Point mutations in a minibinder against a DUF4817 domain-containing protein

The starting design is a helical minibinder of 66 residues: SKEEVRLELLEESRPLHARDFKDFYRVIRQMDEADQRRLLELVRADPGTIKEVIQAAAPFYPKLIQ

Its target is a DUF4817 domain-containing protein from Araneoidea, or possibly one domain of it: MSVDETIDRNRRNRGVVRAAVRNVIKSVEAELAKELPDIEVLQDKLNILVERETDLQTLDETINGQIKLVELEREVEHELEYSDSIIRCKGKIRKFIDKHRCSNVDAAVITRQINNTKLPRIVLDKFGGDIKKFHEFWPSFEAAVHDNPSLTRVEKFNYLISLLIGDAARAISG

Structure prediction before any mutation:
């Protein structure tokens, strides 16, 4: 079997799994729209989604390893559409189950960062500029930046990456 | 071009498992070209940078996908 025939077979196999995912997501949305959604039905569908997610991960890895680089970004965009749909659907199911299973637990007083409208400029200096260890510094970064209400989630991602990239770029240039 | 830089970043991340590969793509698509070029330099100097970026970005993924 040629490389192209193998890719086509894997794409067809993935298409079957993707169709099953769409159908399960649709059925979850229909169940959640009922007056009294059935938790056991939703748990069964959650288990199916987890299994299909694993199937797709395997097929995506195989296909991504076979296709040309110029096709790879378009392929990954489509793979993300399915991955994100599954994640959102699983989140809806889990949120519903948690709401209808557990007794309310008194929430601890939530501490918010108030009056901090700027990103801390010294976060990079404090982790010593070693980008390989950035994740060990994460708890301090999270406290100073992640909970900052003046930033959107995209701005927080871009700031985080700029700290990592900027330090390494300065080191390379120097 | 931005497309060329992204393709090179994707090629460097291609050996990853599908979840990590997709997470890395979620990060780089939020970046402008200048940031992507700087990241590519880091990744070429040390491929372990890819996993560090993924780990640092992980807390943002649930909020971004919502």
């Amino acid at each position: 079997m040629s490389v192209d025939e193998t890719i086509d077979r894997n794409r067809r196999n993935r298409g079957v799994v993707r169709a099953a995912v769409r159908n399960v997501i649709k059925s979850v949305e229909a169940e959640l729209a009922k007056e009294l959604p059935d938790i056991e039905v939703l748990q069964d569908k959650l288990n199916i989604l987890v299994e299909r997610e694993t199937d797709l991960q395997t097929l995506d890895e195989t296909i991504n390893g076979q296709i040309k680089l110029v096709e790879l970004e378009r392929e990954v965009e489509h793979e993300l559409e399915y991955s994100d749909s599954i994640i959102r659907c699983k989140g809806k199911i889990r949120k519903f189950i948690d709401k209808h299973r557990c007794s309310n637990v008194d929430a601890a007083v939530i501490t918010r960062q108030i009056n901090n409208t700027k990103l801390p400029r010294i976060v990079l200096d404090k982790f010593g500029g070693d980008i390989k260890k950035f994740h060990e510094f994460w708890p301090s970064f999270e406290a100073a930046v992640h909970d900052n209400p003046s930033l959107t989630r995209v701005e927080k991602f871009n700031y985080l990456i700029s700290l990592l990239i900027g330090d390494a770029a300065r080191a390379i240039s120097g | 071009s931005k497309e060329e830089v992204r393709l090179e970043l994707l090629e460097e991340s291609r050996p990853l498992h599908a979840r990590d590969f997709k997470d890395f793509y979620r990060v780089i698509r939020q970046m402008d070209e200048a940031d992507q070029r700087r990241l590519l330099e880091l990744v070429r100097a040390d491929p372990g940078t890819i996993k560090e970026v993924i780990q640092a970005a992980a807390p943002f993924y649930p909020k971004l996908i919502q």

All structures and binding outcomes described here are computed predictions, not measurements.

The binder spans two patches. Helices 1 and 2 lie against target Leu69, Leu72, Val76 and Leu80 and the acidic residues around them, with binder Arg6, Lys22 and Arg26 forming salt bridges to target Glu73, Asp60 and Asp84, respectively. Helices 3 and 4 cover a largely hydrophobic patch that includes target Phe134, Trp138, Phe157, Leu160 and Ile165. Each candidate is made from, and compared with, the template, meaning the best design so far. Residues belong to the binder unless marked as the target's.

1. Arg29Tyr, in helix 2, ranks worse than the starting design. Arg29 only grazes target Leu80 and Asp84, and with tyrosine the binder cannot be placed reliably. A positive charge may suit this acidic area, but such faint contacts do not settle the cause.

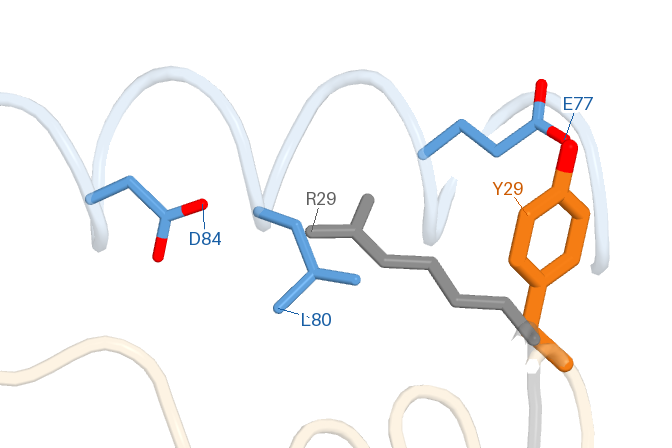
Arg29Tyr near target Glu77, Leu80 and Asp84, with the old side chain gray, the new one orange and target residues blue. Only one of the repeated predictions is pictured each time, with dashes for its possible hydrogen bonds; only those that persist from model to model count as bonds in the text.

2. Lys22Tyr, in helix 2, has higher predicted affinity and becomes the template. Lysine lies against target Leu80, forms a salt bridge with target Asp60 and hydrogen-bonds to target Ser83. Tyrosine hydrogen-bonds to the same aspartate and rests against target Glu79, Leu80 and Ser83. The ring probably covers this surface more fully while its hydroxyl preserves a polar link.

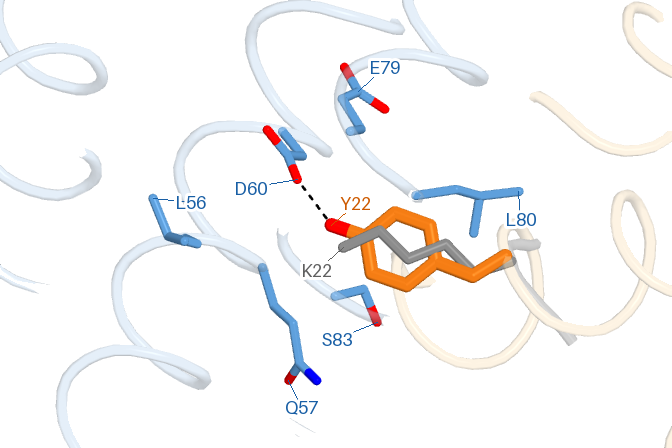
Lys22Tyr with target Asp60, Glu79, Leu80 and Ser83.

3. Glu52Ser, in helix 4, ranks about the same, so the template stays. Glutamate touches target Ile131 and Lys132 and hydrogen-bonds to the lysine's backbone. Serine keeps only the isoleucine contact, which suggests that the hydrogen bond contributes little.

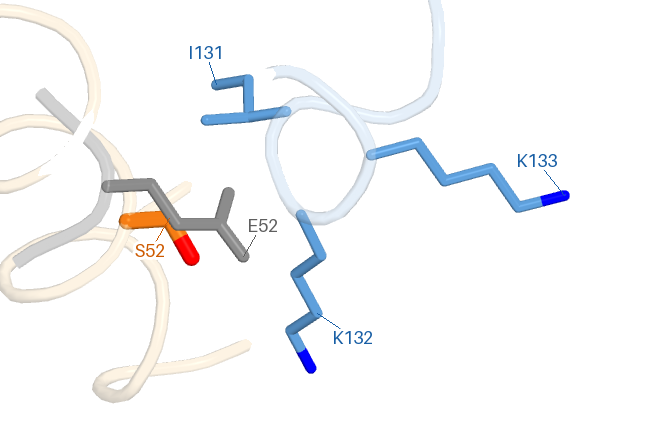
Glu52Ser with target Ile131, Lys132 and Lys133.

4. Phe60Asp in helix 4, with Ile65Tyr in the tail, ranks worse. Phe60 lies against target Lys156, Phe157 and Leu160, whereas aspartate reaches only target Arg153. Ile65 touches target Asp84 and Ile87, but tyrosine finds no lasting partner. Putting a charge on a hydrophobic patch is plausibly costly, though either mutation could be responsible.

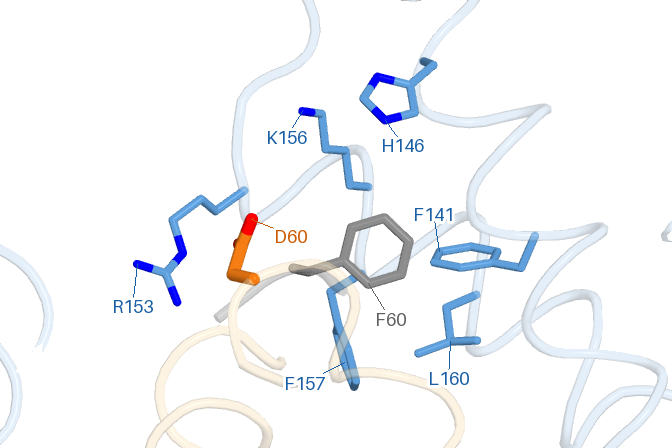
Phe60Asp with target Arg153, Lys156, Phe157 and Leu160.

5. Ala56Pro, in helix 4, lowers predicted affinity. Alanine fits against target Phe134, Leu160 and Leu164. With proline the binder shifts, and the residue merely brushes target Ile172. Proline lacks the backbone hydrogen that helical bonding needs, so it probably distorts this close-fitting stretch.

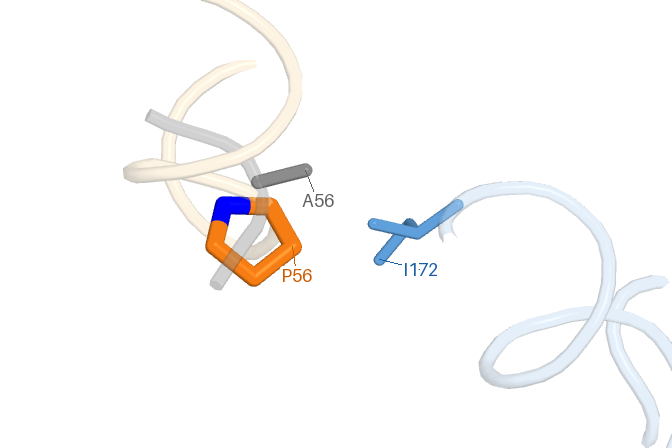
Ala56Pro near target Ile172, with the old binder overlaid on the new pose.

6. Asp46Leu, in the loop before helix 4, ranks far worse. Aspartate forms a salt bridge with target Lys132, while leucine makes no stable contact. The binder moves, parting Gln30 from target Phe157 and Met31 from target Ile161 and Ile165. The aspartate may help through its charge or by shaping the loop.

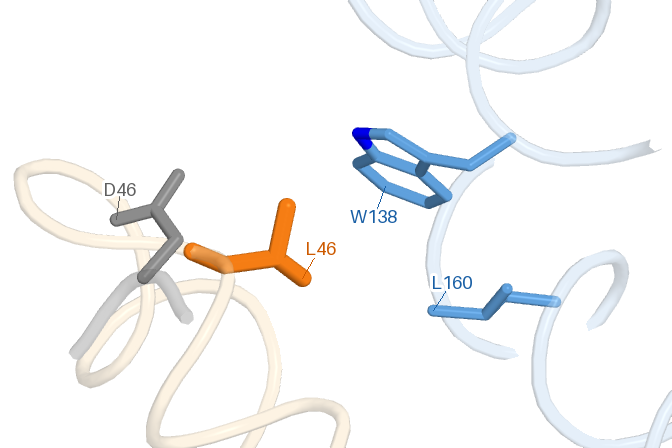
Asp46Leu with target Trp138 and Leu160, the old binder overlaid on the new pose.

7. With Asp46Thr and Glu52Ala together, predicted affinity is lower. Neither new residue holds on to the target, so the Asp46 salt bridge to target Lys132 and the Glu52 contacts with target Ile131 and Lys132 disappear, and the binder again shifts. Candidates 3 and 6 make position 46 the likelier cause, although neither of these mutations is tested alone.

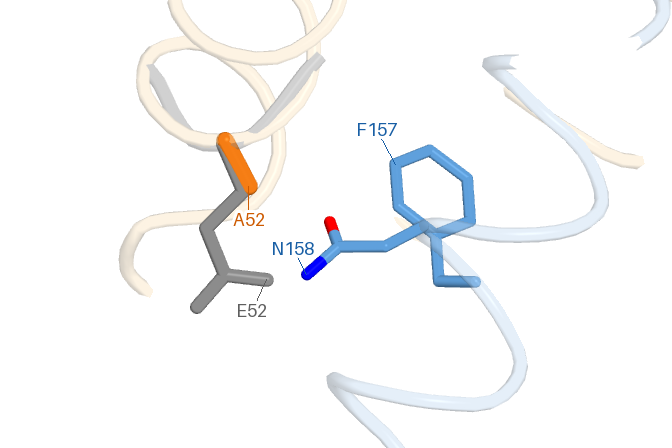
Glu52Ala with target Phe157 and Asn158, the old binder overlaid on the new pose.

8. Glu52Gln and Lys63Glu, both in helix 4, rank better and are carried forward. Gln52 still touches target Ile131 and Lys132, without the backbone hydrogen bond. Lys63 sits against target Arg153, a like charge, and glutamate turns that contact into a salt bridge. Gln66 also gains backbone hydrogen bonds to target Asp84 and Arg88. Relief of repulsion is a reasonable explanation, but the gain belongs to the pair.

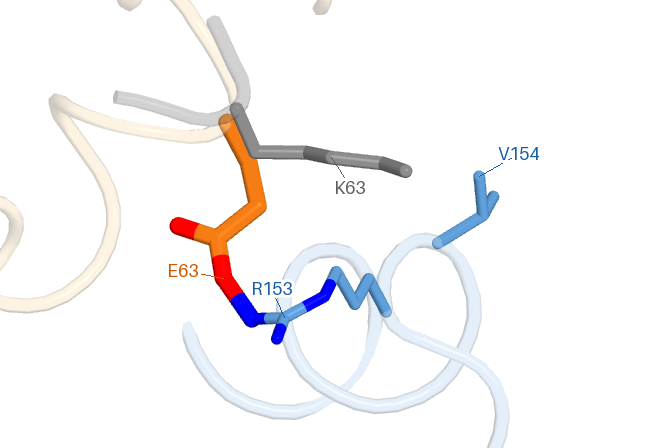
Lys63Glu with target Arg153 and Val154.

9. Gln55His, in helix 4, ranks far worse. Glutamine has no persistent contact with the target, and the histidine variant yields no trustworthy binding position. The contacts do not explain this loss.

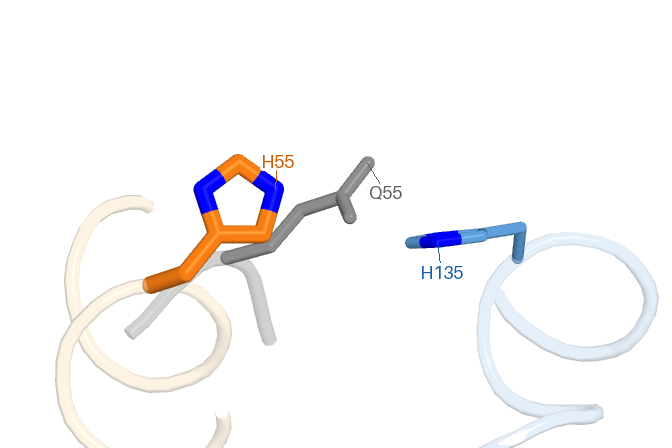
Gln55His near target His135, with the variant overlaid on the template's pose.

10. Pro15Arg, in the loop between helices 1 and 2, raises predicted affinity and joins the template. Neither residue steadily touches the target. Elsewhere, Phe21 gains contact with target Asn64, and Gln66 loses its hydrogen bond to target Asp84. The effect seems indirect, perhaps from a freer loop or from added positive charge on the side facing the acidic patch.

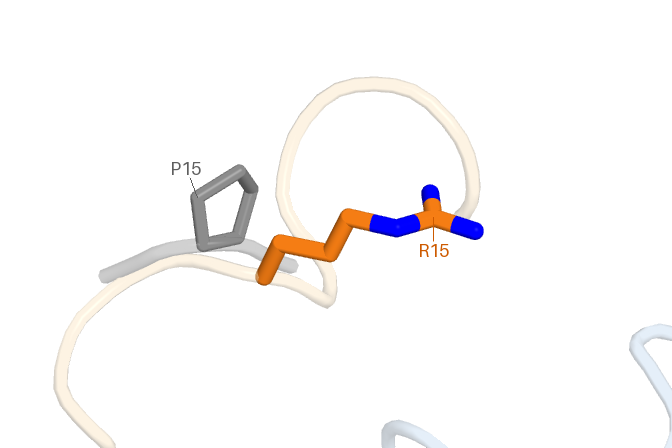
Pro15Arg, with no target residue near enough to show.

11. Phe21Lys, in helix 2, gives much lower predicted affinity. The ring rests on target Asn64, Leu72 and Val76, while lysine only skims target Asp60, Glu61, Asn64 and Glu79. Nearby acids apparently cannot make up for leaving the hydrophobic spot uncovered.

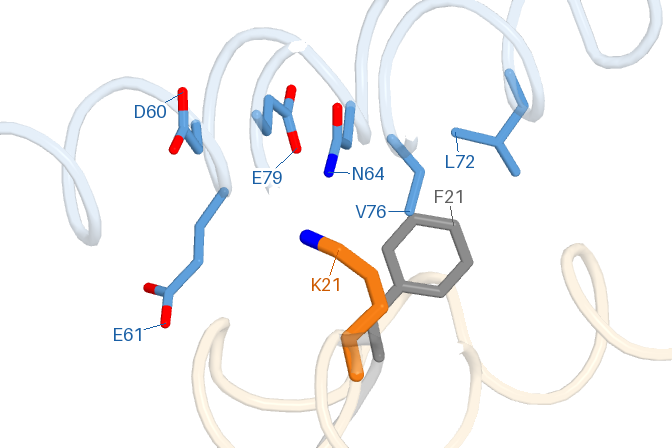
Phe21Lys with target Asp60, Glu61, Asn64, Leu72, Val76 and Glu79.

12. Gln52Phe leaves the ranking essentially unchanged and is not kept. Glutamine now touches only target Ile131, and phenylalanine adds target Phe127, Phe134 and Leu164. The wider hydrophobic contact brings no clear benefit, which, together with the serine result, suggests a tolerant position.

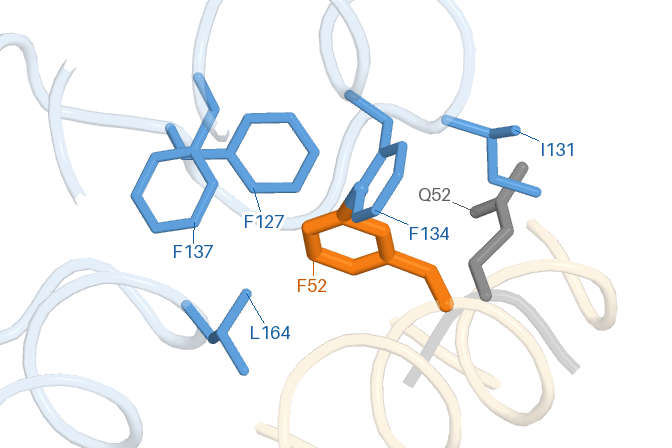
Gln52Phe with target Phe127, Ile131, Phe134 and Leu164.

13. Arg26Lys in helix 2, combined with Ala57Ser in helix 4, ranks far worse. Lysine retains the contact with target Leu80 and the salt bridge to target Asp84, but lacks arginine's hydrogen bond to target Ser83. Serine, like alanine, touches target Phe157. Tyr22 also trades its packing against target Asp60 for target Val76 and Glu79. The cost could come from losing arginine's broader bonding group, from setting a hydroxyl against a hydrophobic ring, or from both.

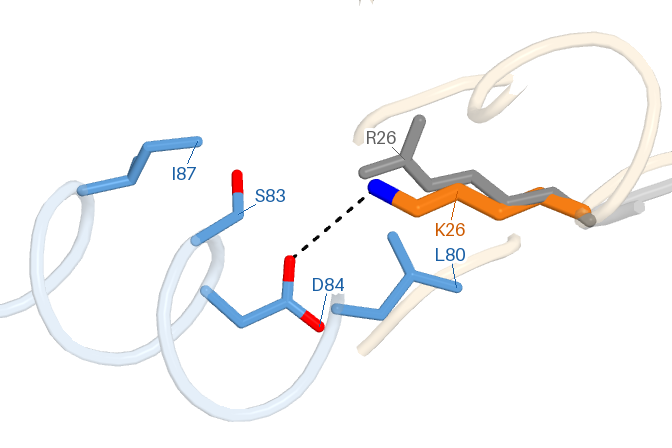
Arg26Lys with target Leu80, Ser83, Asp84 and Ile87.

14. Leu42Tyr in helix 3 and Phe60Leu in helix 4 together lower predicted affinity. Leu42 meets target Ile165, Ala168 and Ile172, whereas tyrosine keeps only the first and hydrogen-bonds to its backbone. Phe60 spans target Trp138, Phe141, Lys156, Phe157 and Leu160, and leucine scarcely reaches the last of these. Both sites lose hydrophobic packing, which a new salt bridge from Glu63 to target Lys156 apparently fails to offset.

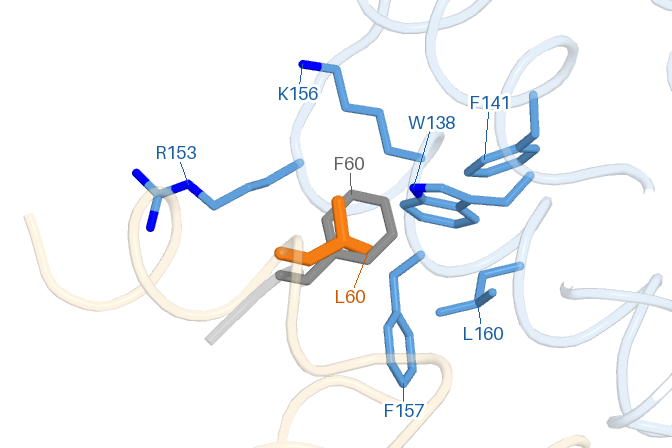
Phe60Leu with target Trp138, Phe141, Phe157 and Leu160.

15. Glu63Gln ranks about level with the template, which keeps its glutamate. Both residues lie against target Arg153. In this template Glu63 makes a backbone hydrogen bond to that arginine rather than a salt bridge, and glutamine loses the bond. A negative charge therefore seems unnecessary here, and avoiding a positive one may matter more.

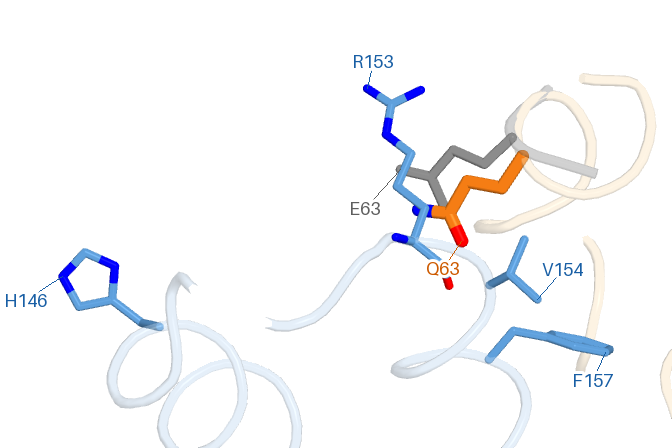
Glu63Gln with target His146, Arg153, Val154 and Phe157.

16. The candidate carrying Arg29Gln in helix 2 and Gln66Glu at the C-terminus ranks worse. Neither replacement stays in touch with the target. Arg29's light contacts with target Leu80 and Asp84 vanish, as do the hydrogen bonds from the Gln66 backbone to target Arg88 and from Arg26 to target Ser83. Both mutations make the binder more negative, which may be unfavorable near the acidic patch, but their effects cannot be separated.

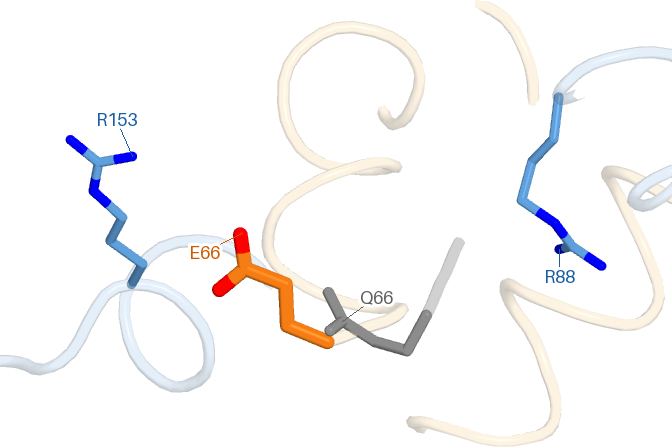
Gln66Glu with target Arg88 and Arg153.

17. For Glu11Arg in helix 1 plus Phe21Tyr in helix 2, predicted affinity is far lower. Position 11 touches target Leu69 with either side chain. Tyr21, however, leaves target Leu72 and Val76 and only grazes target Asn64. A hydroxyl may be hard to accommodate on that hydrophobic spot, though the charge reversal at position 11 could also contribute.

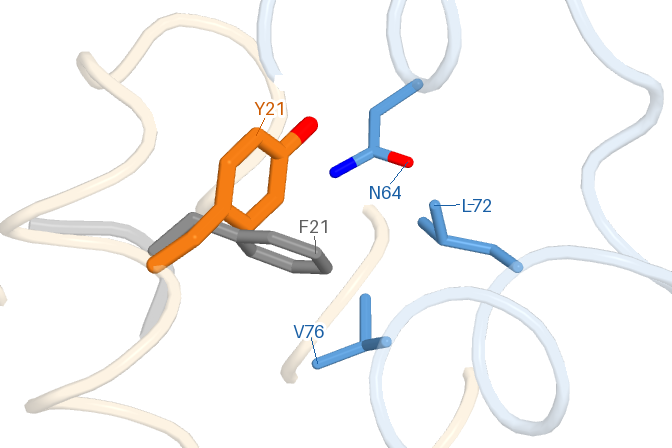
Phe21Tyr with target Asn64, Leu72 and Val76.

18. Leu39Ser in helix 3, with Ala56Val in helix 4, ranks far worse. In the template, Leu39 brushes target Ile165 and Ala56 sits against target Phe134 and Leu164. The variant has no dependable placement, so its contacts are unknown. Valine may crowd a tight site, or serine may weaken the binder's own packing.

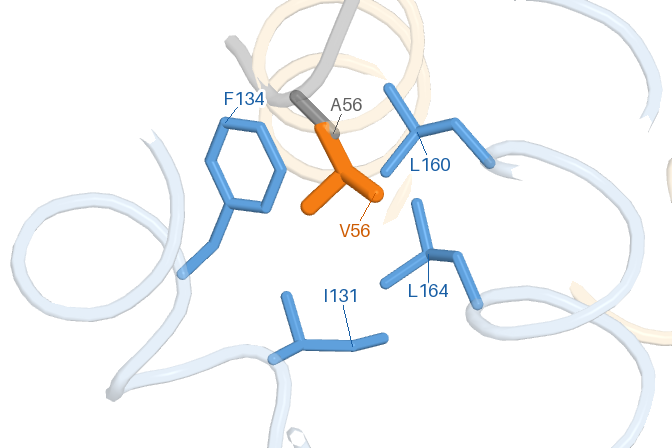
Ala56Val with target Ile131, Phe134, Leu160 and Leu164, the variant overlaid on the template's pose.

19. Phe21Leu leaves predicted affinity about the same, and the template stands. Where the ring rests on target Asn64, Leu72 and Val76, leucine only lightly meets the asparagine and valine. Set beside the lysine and tyrosine candidates, this suggests that nonpolar character matters more here than a ring or extensive contact.

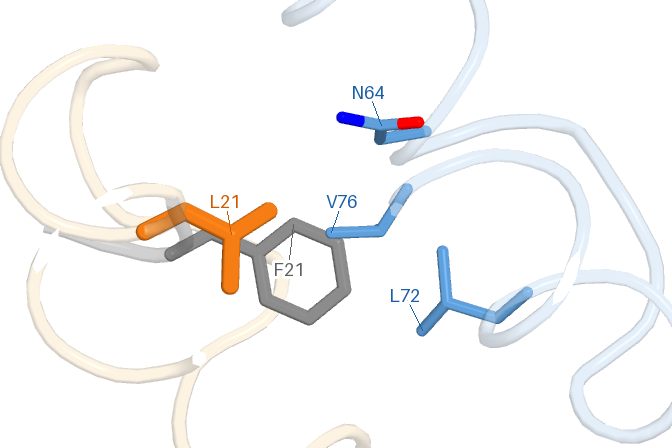
Phe21Leu with target Asn64, Leu72 and Val76.

The best design overall is candidate 10, which carries Pro15Arg, Lys22Tyr, Glu52Gln and Lys63Glu. It ranks far better than the start, and its interface is predicted with confidence. Its sequence is: SKEEVRLELLEESRRLHARDFYDFYRVIRQMDEADQRRLLELVRADPGTIKQVIQAAAPFYPELIQ

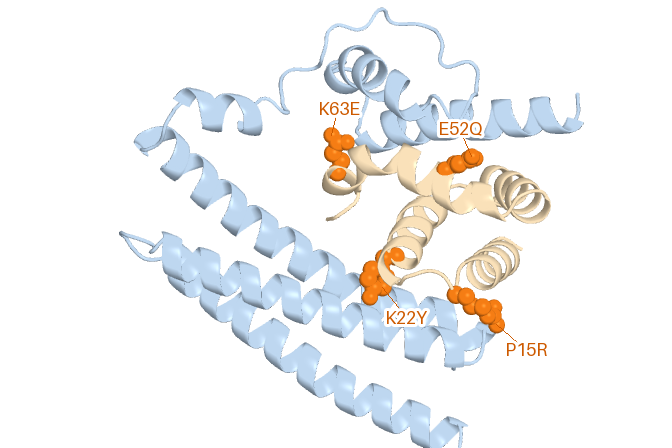
The final complex, with the target pale blue, the binder pale orange and the side chains that differ from the start as orange spheres.

On the target's acidic patch, the predictions favor hydrophobic cover edged with hydrogen bonds and positive charge. Position 21 suits phenylalanine or leucine near target Val76, and position 22 prefers tyrosine to lysine beside target Asp60 and Leu80. Arg26, which links target Ser83 and Asp84, appears worth keeping, as do Arg15 and Arg29 despite their lack of firm contacts. Arg6, Arg14 and Tyr25 also bond to this patch in the model, though no candidate varies them.

On the hydrophobic patch, the predictions favor a large aromatic residue at position 60, small alanines at 56 and 57, and leucine at 42, with much of that evidence coming from paired mutations. Position 63 suits glutamate or glutamine beside target Arg153, and position 52 accepts quite different side chains. Asp46 and Gln55 are best retained, although neither is a steady part of the final interface. The changes the predictions disfavor are charged or polar groups on hydrophobic contacts, proline or possibly extra bulk at position 56, and loss of positive charge at position 29.